Student: The target is MiaA, a tRNA (adenosine(37)-N6)-dimethylallyltransferase from Gammaproteobacteria.

Target sequence: PKAIFLMGPTASGKTALAIELRKILPVELISVDSARIYKGMDIGTAKPNAEELLAAPHRLLDIRDPSQAYSAADFRRDALAEMADITAAGRIPLLVGGTMLYFKALLEGLSPLP

Starting nanobody, numbered sequentially: QVQLQESGGGLVQAGGSLRLSCAASGSIYSIYASGWYRQAPGKEREFVATITSNGRTNYADSVKGRFTISRDNAKNTVYLQMNSLKPEDTAVYYCAVNARLRSNPGRYEVYWGQGTQVTVSS

The two are predicted to dock like this:
């Protein structure tokens, strides 16, 4: 299965690029950002505004209460499920964000527990 | 298949209020975001307001402080409360919903209502 990784630091313009890519490629966006997971944590996280989200939904954005833990293992599980749904729909997962630990967990899996 | 049922439009005098509703029905898996756009005769459709499923909002500058978008997740309904209406607000108002269907959870699509006329007389 195909996937596109758009990796970069916060404020690198990668969200705007991902939105433009969606106009020309059959991609569906997945947010890869440990801070953007949390509902209501909008200051300093560079989340898309509500108008941008209407035009270009991001999966795994605003999915947890800030009081709840969300691990790299949780991300891997959720991202693989979204990727499977996107691929089944004949589209391409576009993973966009800056949390390298999350990208690593997705690509390599998790270290064995002791 | 999503159907959008808009209501609440009509004729109102300047300074008055209207509340638009847009009820989404069908085999909806989830609604990610909803919004309102408007189009006056001879003009391009313009953004009015949007709201995400978890309550984040955005408004056009021309309506900030006068219009309020809200939603009822249990009813899959989005509302636009329009106060202090001006003749410049006269337009056809369109509901937009970005949702994915139970039959295809891998793809979000934007669905549009047929529009409801709002006429603000001076």
């Amino acid at each position: 299965p195909k996937a596109i990784f758009l990796m970069g630091p916060t404020a690198s313009g990668k969200t705007a690029l991902a939105i433009e890519l969606r106009k020309i490629l059959p991609v569906e966006l997945i947010s890869v950002d440990s801070a953007r997971i949390y509902k209501g944590m909008d200051i300093g996280t560079a989340k898309p505004n509500a108008e941008e989200l209407l035009a270009a939904p991001h999966r795994l954005l605003d999915i947890r209460d800030p009081s709840q833990a969300y691990s790299a293992a949780d991300f891997r599980r959720d991202a693989l499920a979204e990727m499977a749904d996107i691929t089944a729909a004949g589209r391409i997962p576009l993973l966009v964000g800056g949390t390298m630990l999350y990208f690593k967990a997705l690509l390599e899996g998790l270290s064995p527990l002791p | 298949q999503v159907q959008l049922q808009e209501s609440g439009g009509g004729l109102v005098q300047a300074g008055g209020s209207l509340r638009l509703s847009c009820a989404a029905s069908g085999s909806i898996y989830s609604i990610y975001a909803s919004g309102w756009y408007r189009q006056a005769p001879g003009k391009e459709r313009e953004f009015v307001a949007t709201i995400t499923s978890n309550g984040r909002t955005n408004y056009a500058d021309s309506v900030k402080g006068r219009f309020t978008i809200s939603r009822d997740n249990a009813k899959n309904t989005v509302y636009l409360q329009m106060n202090s209406l001006k003749p410049e607000d006269t337009a056809v108002y369109y509901c937009a919903v970005n949702a994915r269907l139970r039959s295809n959870p891998g793809r979000y699509e934007v669905y549009w209502g047929q529009g409801t006329q709002v006429t603000v007389s001076s």

All structures and binding effects here are computed predictions rather than laboratory measurements.

How would R56I, in the binder's CDR2, change the interaction?

Tutor: It is predicted to weaken it. R56 forms salt bridges with target D42 and D62 and hydrogen-bonds to the backbone of target P48. Isoleucine's side chain can do neither, which probably explains why the mutant finds no reliable pose.

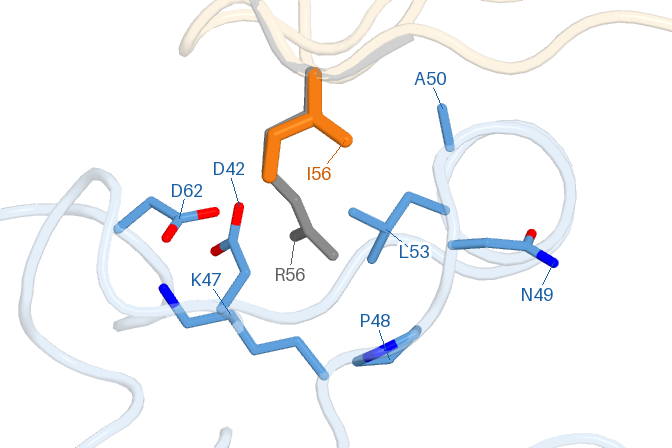
R56I overlaid on the parent's pose near target D42, P48 and D62, with the old side chain gray, the new orange and target residues blue. Each close-up shows one of several predicted models, with close polar atoms joined by dashes; only those that persist from model to model count as bonds in the text.

Student: With V97L, P105V and G106V in CDR3, would binding get stronger?

Tutor: No, it is predicted to weaken sharply. In the parent, V97 makes no lasting contact, P105 rests against target D85, and G106's backbone hydrogen-bonds to target R59. The mutant's placement is uncertain. Replacing proline and glycine may reshape the loop, but no single mutation can be blamed.

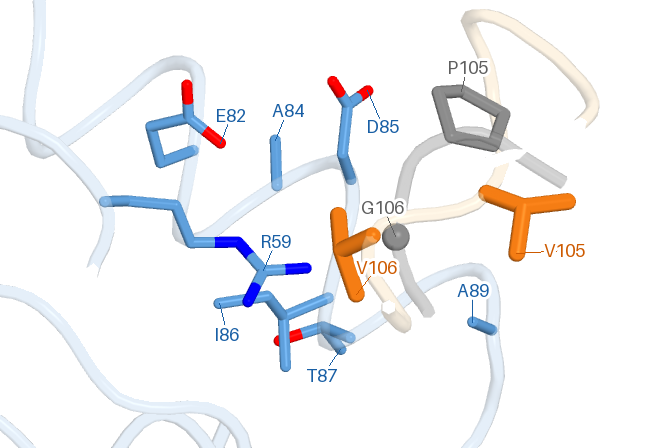
P105V and G106V overlaid on the parent's pose near target R59 and D85.

Student: Does Y32F, in CDR1, compromise binding?

Tutor: No, it is a predicted improvement and becomes the parent. The ring still lies against target L53, P57 and H58, though the hydrogen bond to H58's backbone is gone. Nearby contacts rearrange, with binder T50 gaining a hydrogen bond to target A50's backbone. Nonpolar packing seems to matter more here than the hydroxyl.

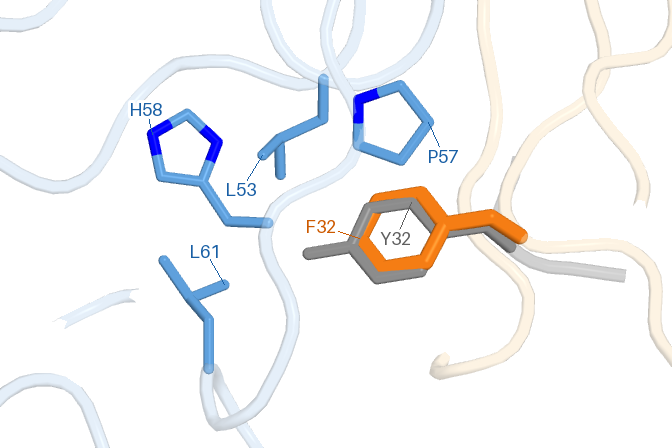
Y32F beside target L53, P57 and H58.

Student: What would F32Q, with S103Y and G106L in CDR3, do?

Tutor: They would greatly weaken predicted binding, leaving no dependable pose. S103 has no steady contact to lose, but the mutant swaps the packing ring for a polar amide and replaces the glycine bonded to target R59. Either could hurt.

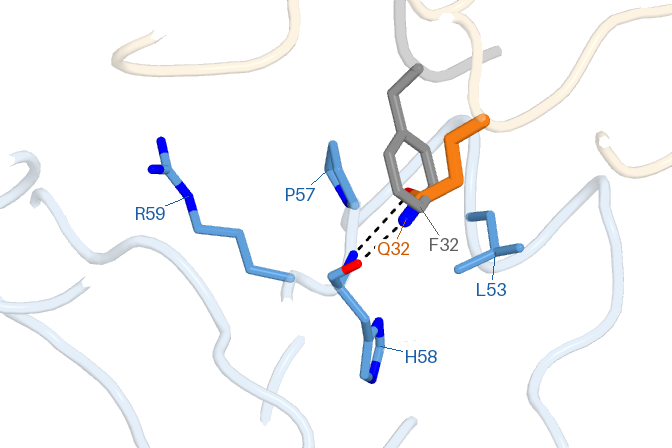
F32Q near target L53, P57 and H58.

Student: If the binder carried R107S in CDR3, would it bind more strongly?

Tutor: Yes, the prediction is stronger binding, so we keep it. R107 presses against target R91, putting positive charges together. Serine removes that likely repulsion and hydrogen-bonds to target E28.

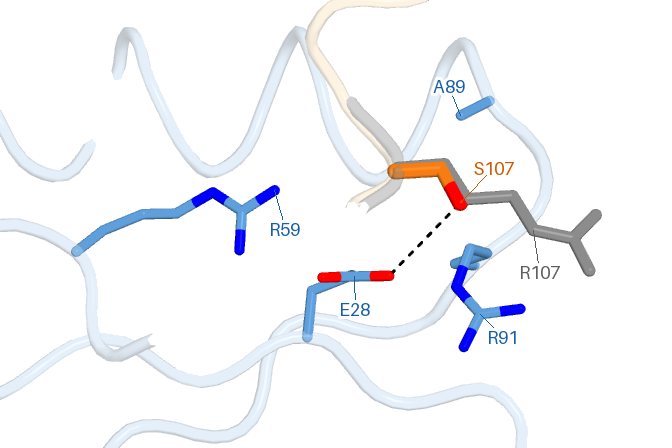
R107S near target E28 and R91.

Student: Do F32N, R102P and S103Y compromise binding relative to this parent?

Tutor: Yes, modelled binding drops. N32 hydrogen-bonds to target L53's backbone and still touches P57, but loses the ring's packing on L53 and H58. The two CDR3 positions make no lasting contact before or after. Lost packing is a plausible cause, though the proline could also alter the loop.

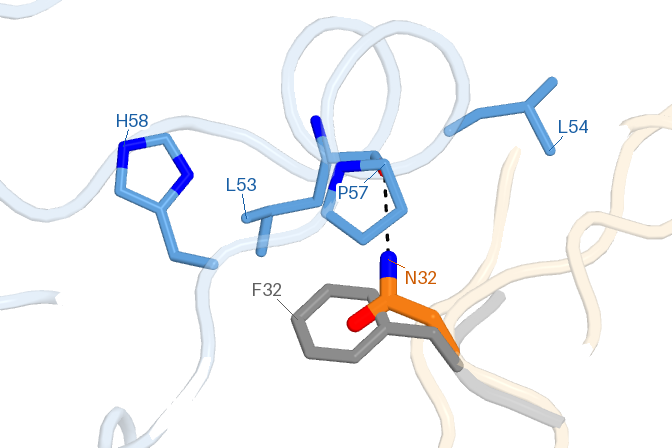
F32N beside target L53, P57 and H58.

Student: How would S107D change the interaction?

Tutor: It is expected to weaken it. Aspartate gains a salt bridge with target R91 but puts negative charge beside target E28. Both serine's hydrogen bond to E28 and the one from binder Y108's backbone disappear. With opposite charges flanking it, this position apparently suits a neutral residue.

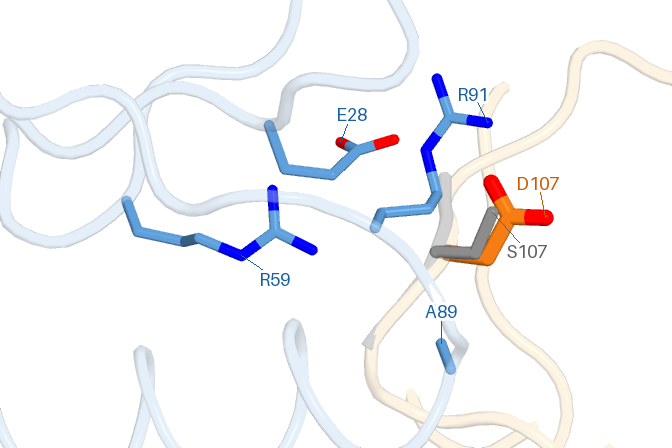
S107D near target E28 and R91.

Student: Would A33G, in CDR1, strengthen binding?

Tutor: No, predicted binding falls steeply, with no convincing pose. A33's methyl group packs against target L54. Glycine removes it and makes the backbone more flexible, and both effects may contribute.

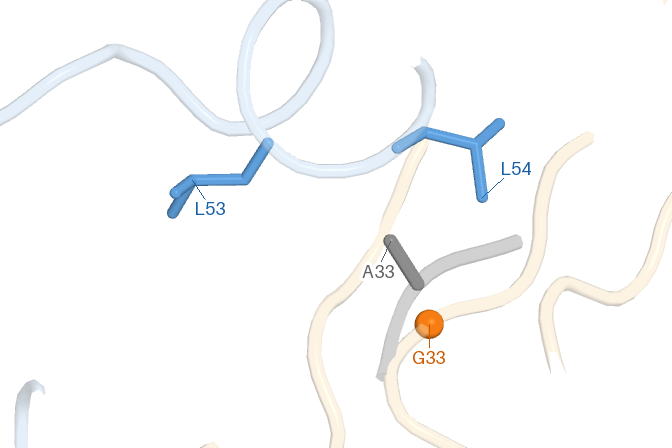
A33G beside target L53 and L54.

Student: Do F32L and S107D, with I51V in CDR2, compromise binding?

Tutor: Yes, severely, according to the prediction, and the pose is unresolved. Leucine replaces the ring lying on target L53, P57 and H58, while I51 only grazes target A50 in the parent. S107D is unfavorable alone, but the others' share is unknown.

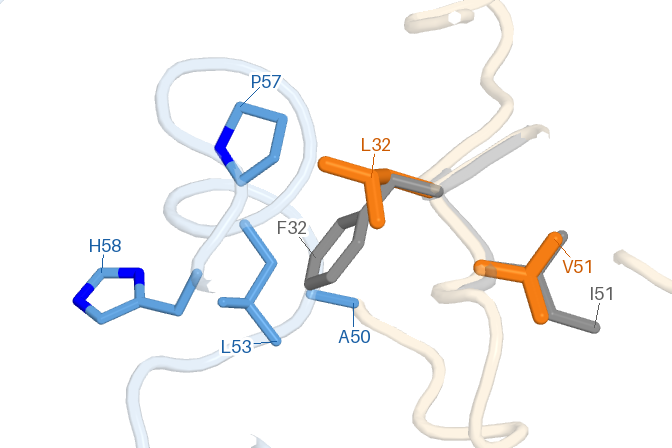
F32L and I51V overlaid on the parent's pose near target A50, L53, P57 and H58.

Student: What about F32L with S34H in CDR1 and N98F in CDR3?

Tutor: They would weaken modelled binding greatly, with no reliable placement. N98 hydrogen-bonds to target L54's backbone and packs against L54 and P57, while S34 just brushes L54. Phenylalanine cannot make that side-chain bond, and larger residues may crowd the site, though these effects cannot be separated from F32L.

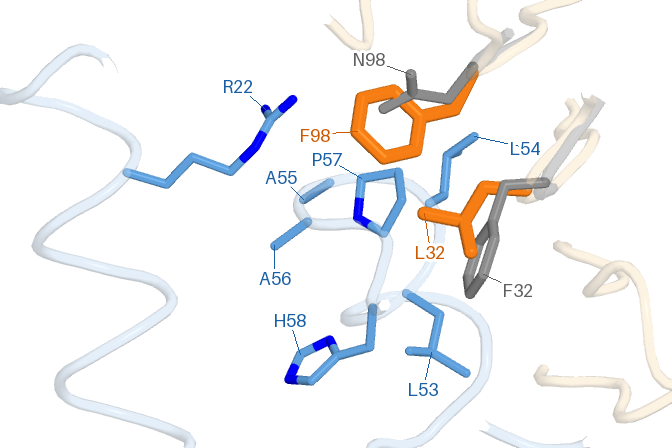
N98F and F32L overlaid on the parent's pose near target L53, L54 and P57.

Student: With G35N in CDR1, plus N104H and Y108G in CDR3, would binding get stronger?

Tutor: No, it is expected to be far weaker, and no clear pose emerges. G35 and N104 only skim target L54 and A89, respectively. Y108 packs against target P57 and R59, and its backbone hydrogen-bonds to target R22 and E28. Losing its ring is a likely cause, but an unproven one.

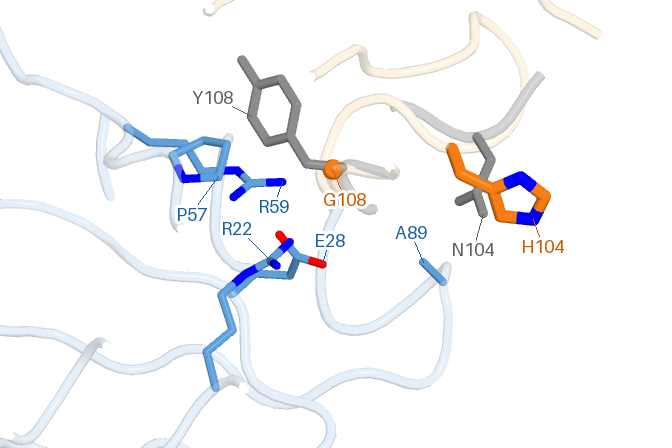
Y108G and N104H overlaid on the parent's pose near target R22, E28, P57, R59 and A89.

Student: Does R56H compromise binding?

Tutor: Yes, the predicted loss is large. Histidine hydrogen-bonds to target D42 but gives up both salt bridges, the bond to target P48 and packing against target K47. It is shorter and mostly uncharged, so, like isoleucine, it suggests that arginine's reach and charge matter.

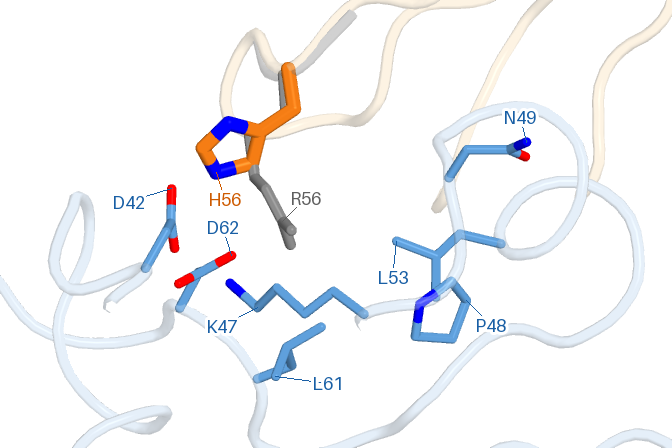
R56H near target D42, K47, P48 and D62.

Student: How would P105Y change the interaction?

Tutor: It would weaken it in the model. Proline sits against target D85, whereas tyrosine only grazes D85 and R59. The larger ring adds no useful packing, and the loop may miss proline's rigidity.

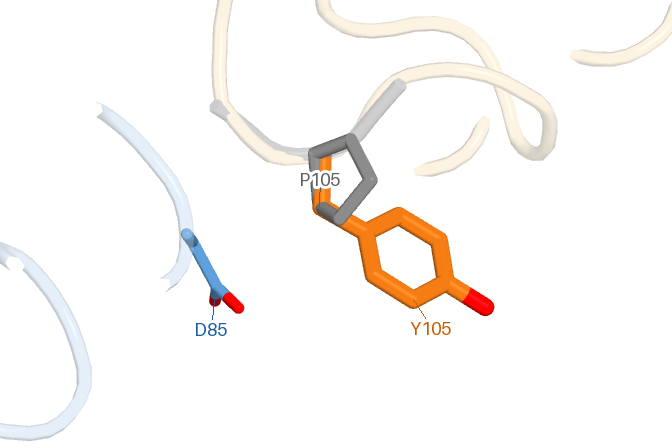
P105Y beside target D85.

Student: If the binder carried T50N in CDR2, would binding improve?

Tutor: No, it is predicted to weaken greatly. T50 hydrogen-bonds to the backbone of target A50 and E51 and packs against both, plus L54. Asparagine makes only glancing contact with target E52 and L53. The binder shifts, and its F47 loses contact with target E51. Threonine's compact pairing of hydroxyl and methyl seems to fit this helix.

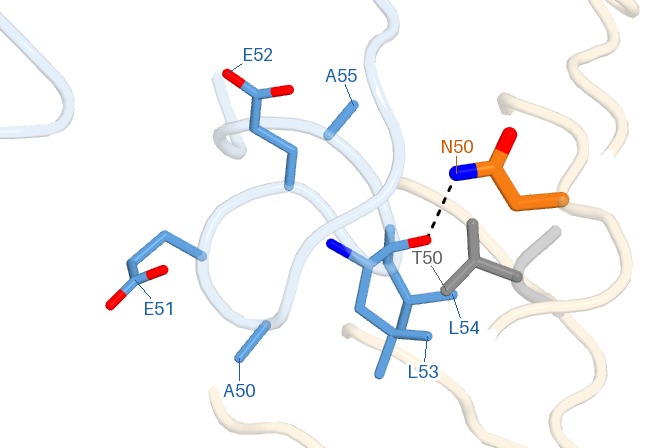
T50N near target A50, E51 and L54.

Student: Do F32M, N58L in CDR2 and V110Q in CDR3 compromise binding?

Tutor: No, together they improve predicted binding and are carried forward. M32 preserves the packing against target L53, P57 and H58. L58 touches target N49 and A50 more lightly than asparagine does. Q110 hydrogen-bonds to the backbone of target L54, which valine only brushes, and binder A96 gains packing on L54. These new contacts may help, but no mutation can take sole credit.

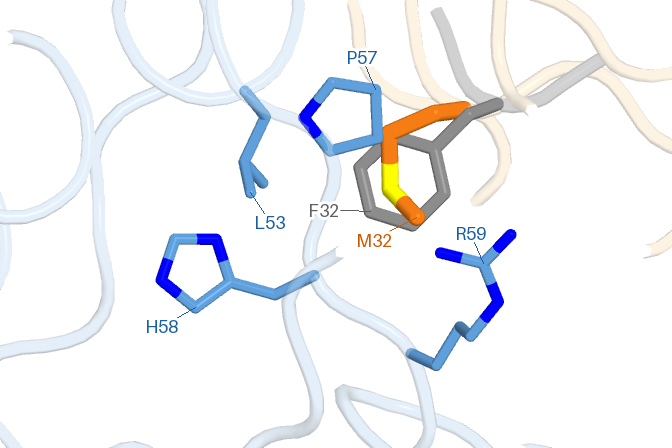
F32M beside target L53, P57 and H58.

Student: What would N54D in CDR2, G106L and Q110V do?

Tutor: They would sharply weaken computed binding, leaving the pose uncertain. N54 lies against target D62, so aspartate could be repelled. Valine cannot make Q110's hydrogen bond, and leucine may disturb G106's backbone bond to target R59. Any of these could contribute.

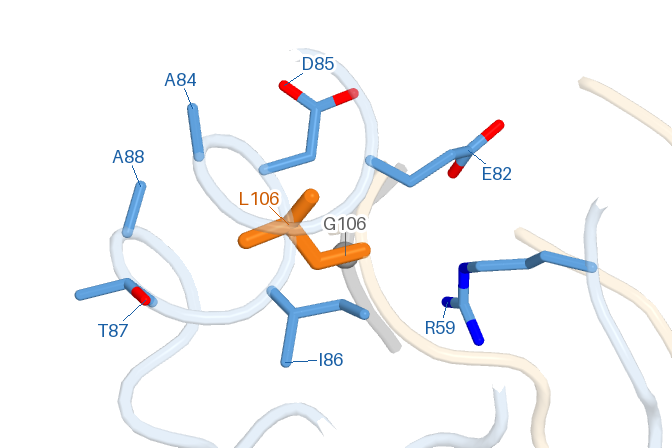
G106L overlaid on the parent's pose near target R59 and D85.

Student: With M32N, L58N and G106R, would binding get stronger?

Tutor: No, the prediction is far weaker binding, without a trustworthy pose. Position 58 merely regains its starting residue, but position 32 loses its nonpolar side chain, and arginine at 106 could repel target R59. Their separate effects are unknown.

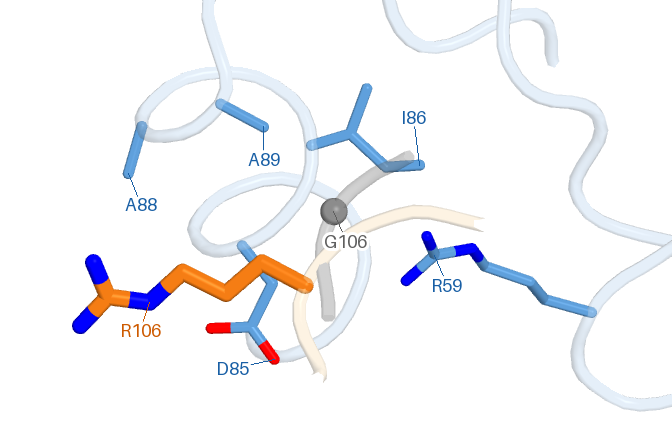
G106R near target R59 and D85.

Student: Which design comes out best?

Tutor: The one carrying Y32M, N58L, R107S and V110Q. It has a confidently modelled interface and is predicted to bind far better than the start.

Its sequence is: QVQLQESGGGLVQAGGSLRLSCAASGSIYSIMASGWYRQAPGKEREFVATITSNGRTLYADSVKGRFTISRDNAKNTVYLQMNSLKPEDTAVYYCAVNARLRSNPGSYEQYWGQGTQVTVSS

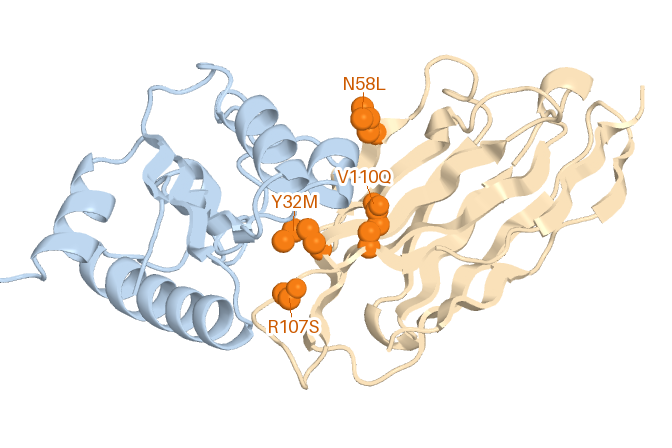
The final complex, with the target pale blue, the binder pale orange and side chains that differ from the start as orange spheres.

Student: What does this target want from a binder?

Tutor: The predictions favor nonpolar cover over target L53, L54 and P57, with methionine or phenylalanine at binder position 32 and alanine at 33. Around that patch, they favor compact T50 against the helix and the amides of N98 and Q110 bonding to target L54's backbone, although those two are never tested alone.

They also favor a long, positive R56 reaching target D42 and D62, and a small, neutral serine at 107 between target E28 and R91. In CDR3, they support keeping P105 and, more tentatively, G106 and Y108, which change only alongside other mutations.

The choices to avoid are either charge at binder position 107, shorter replacements for R56, glycine at 33, asparagine at 50 and probably polar amides at 32 or bulky residues at 106.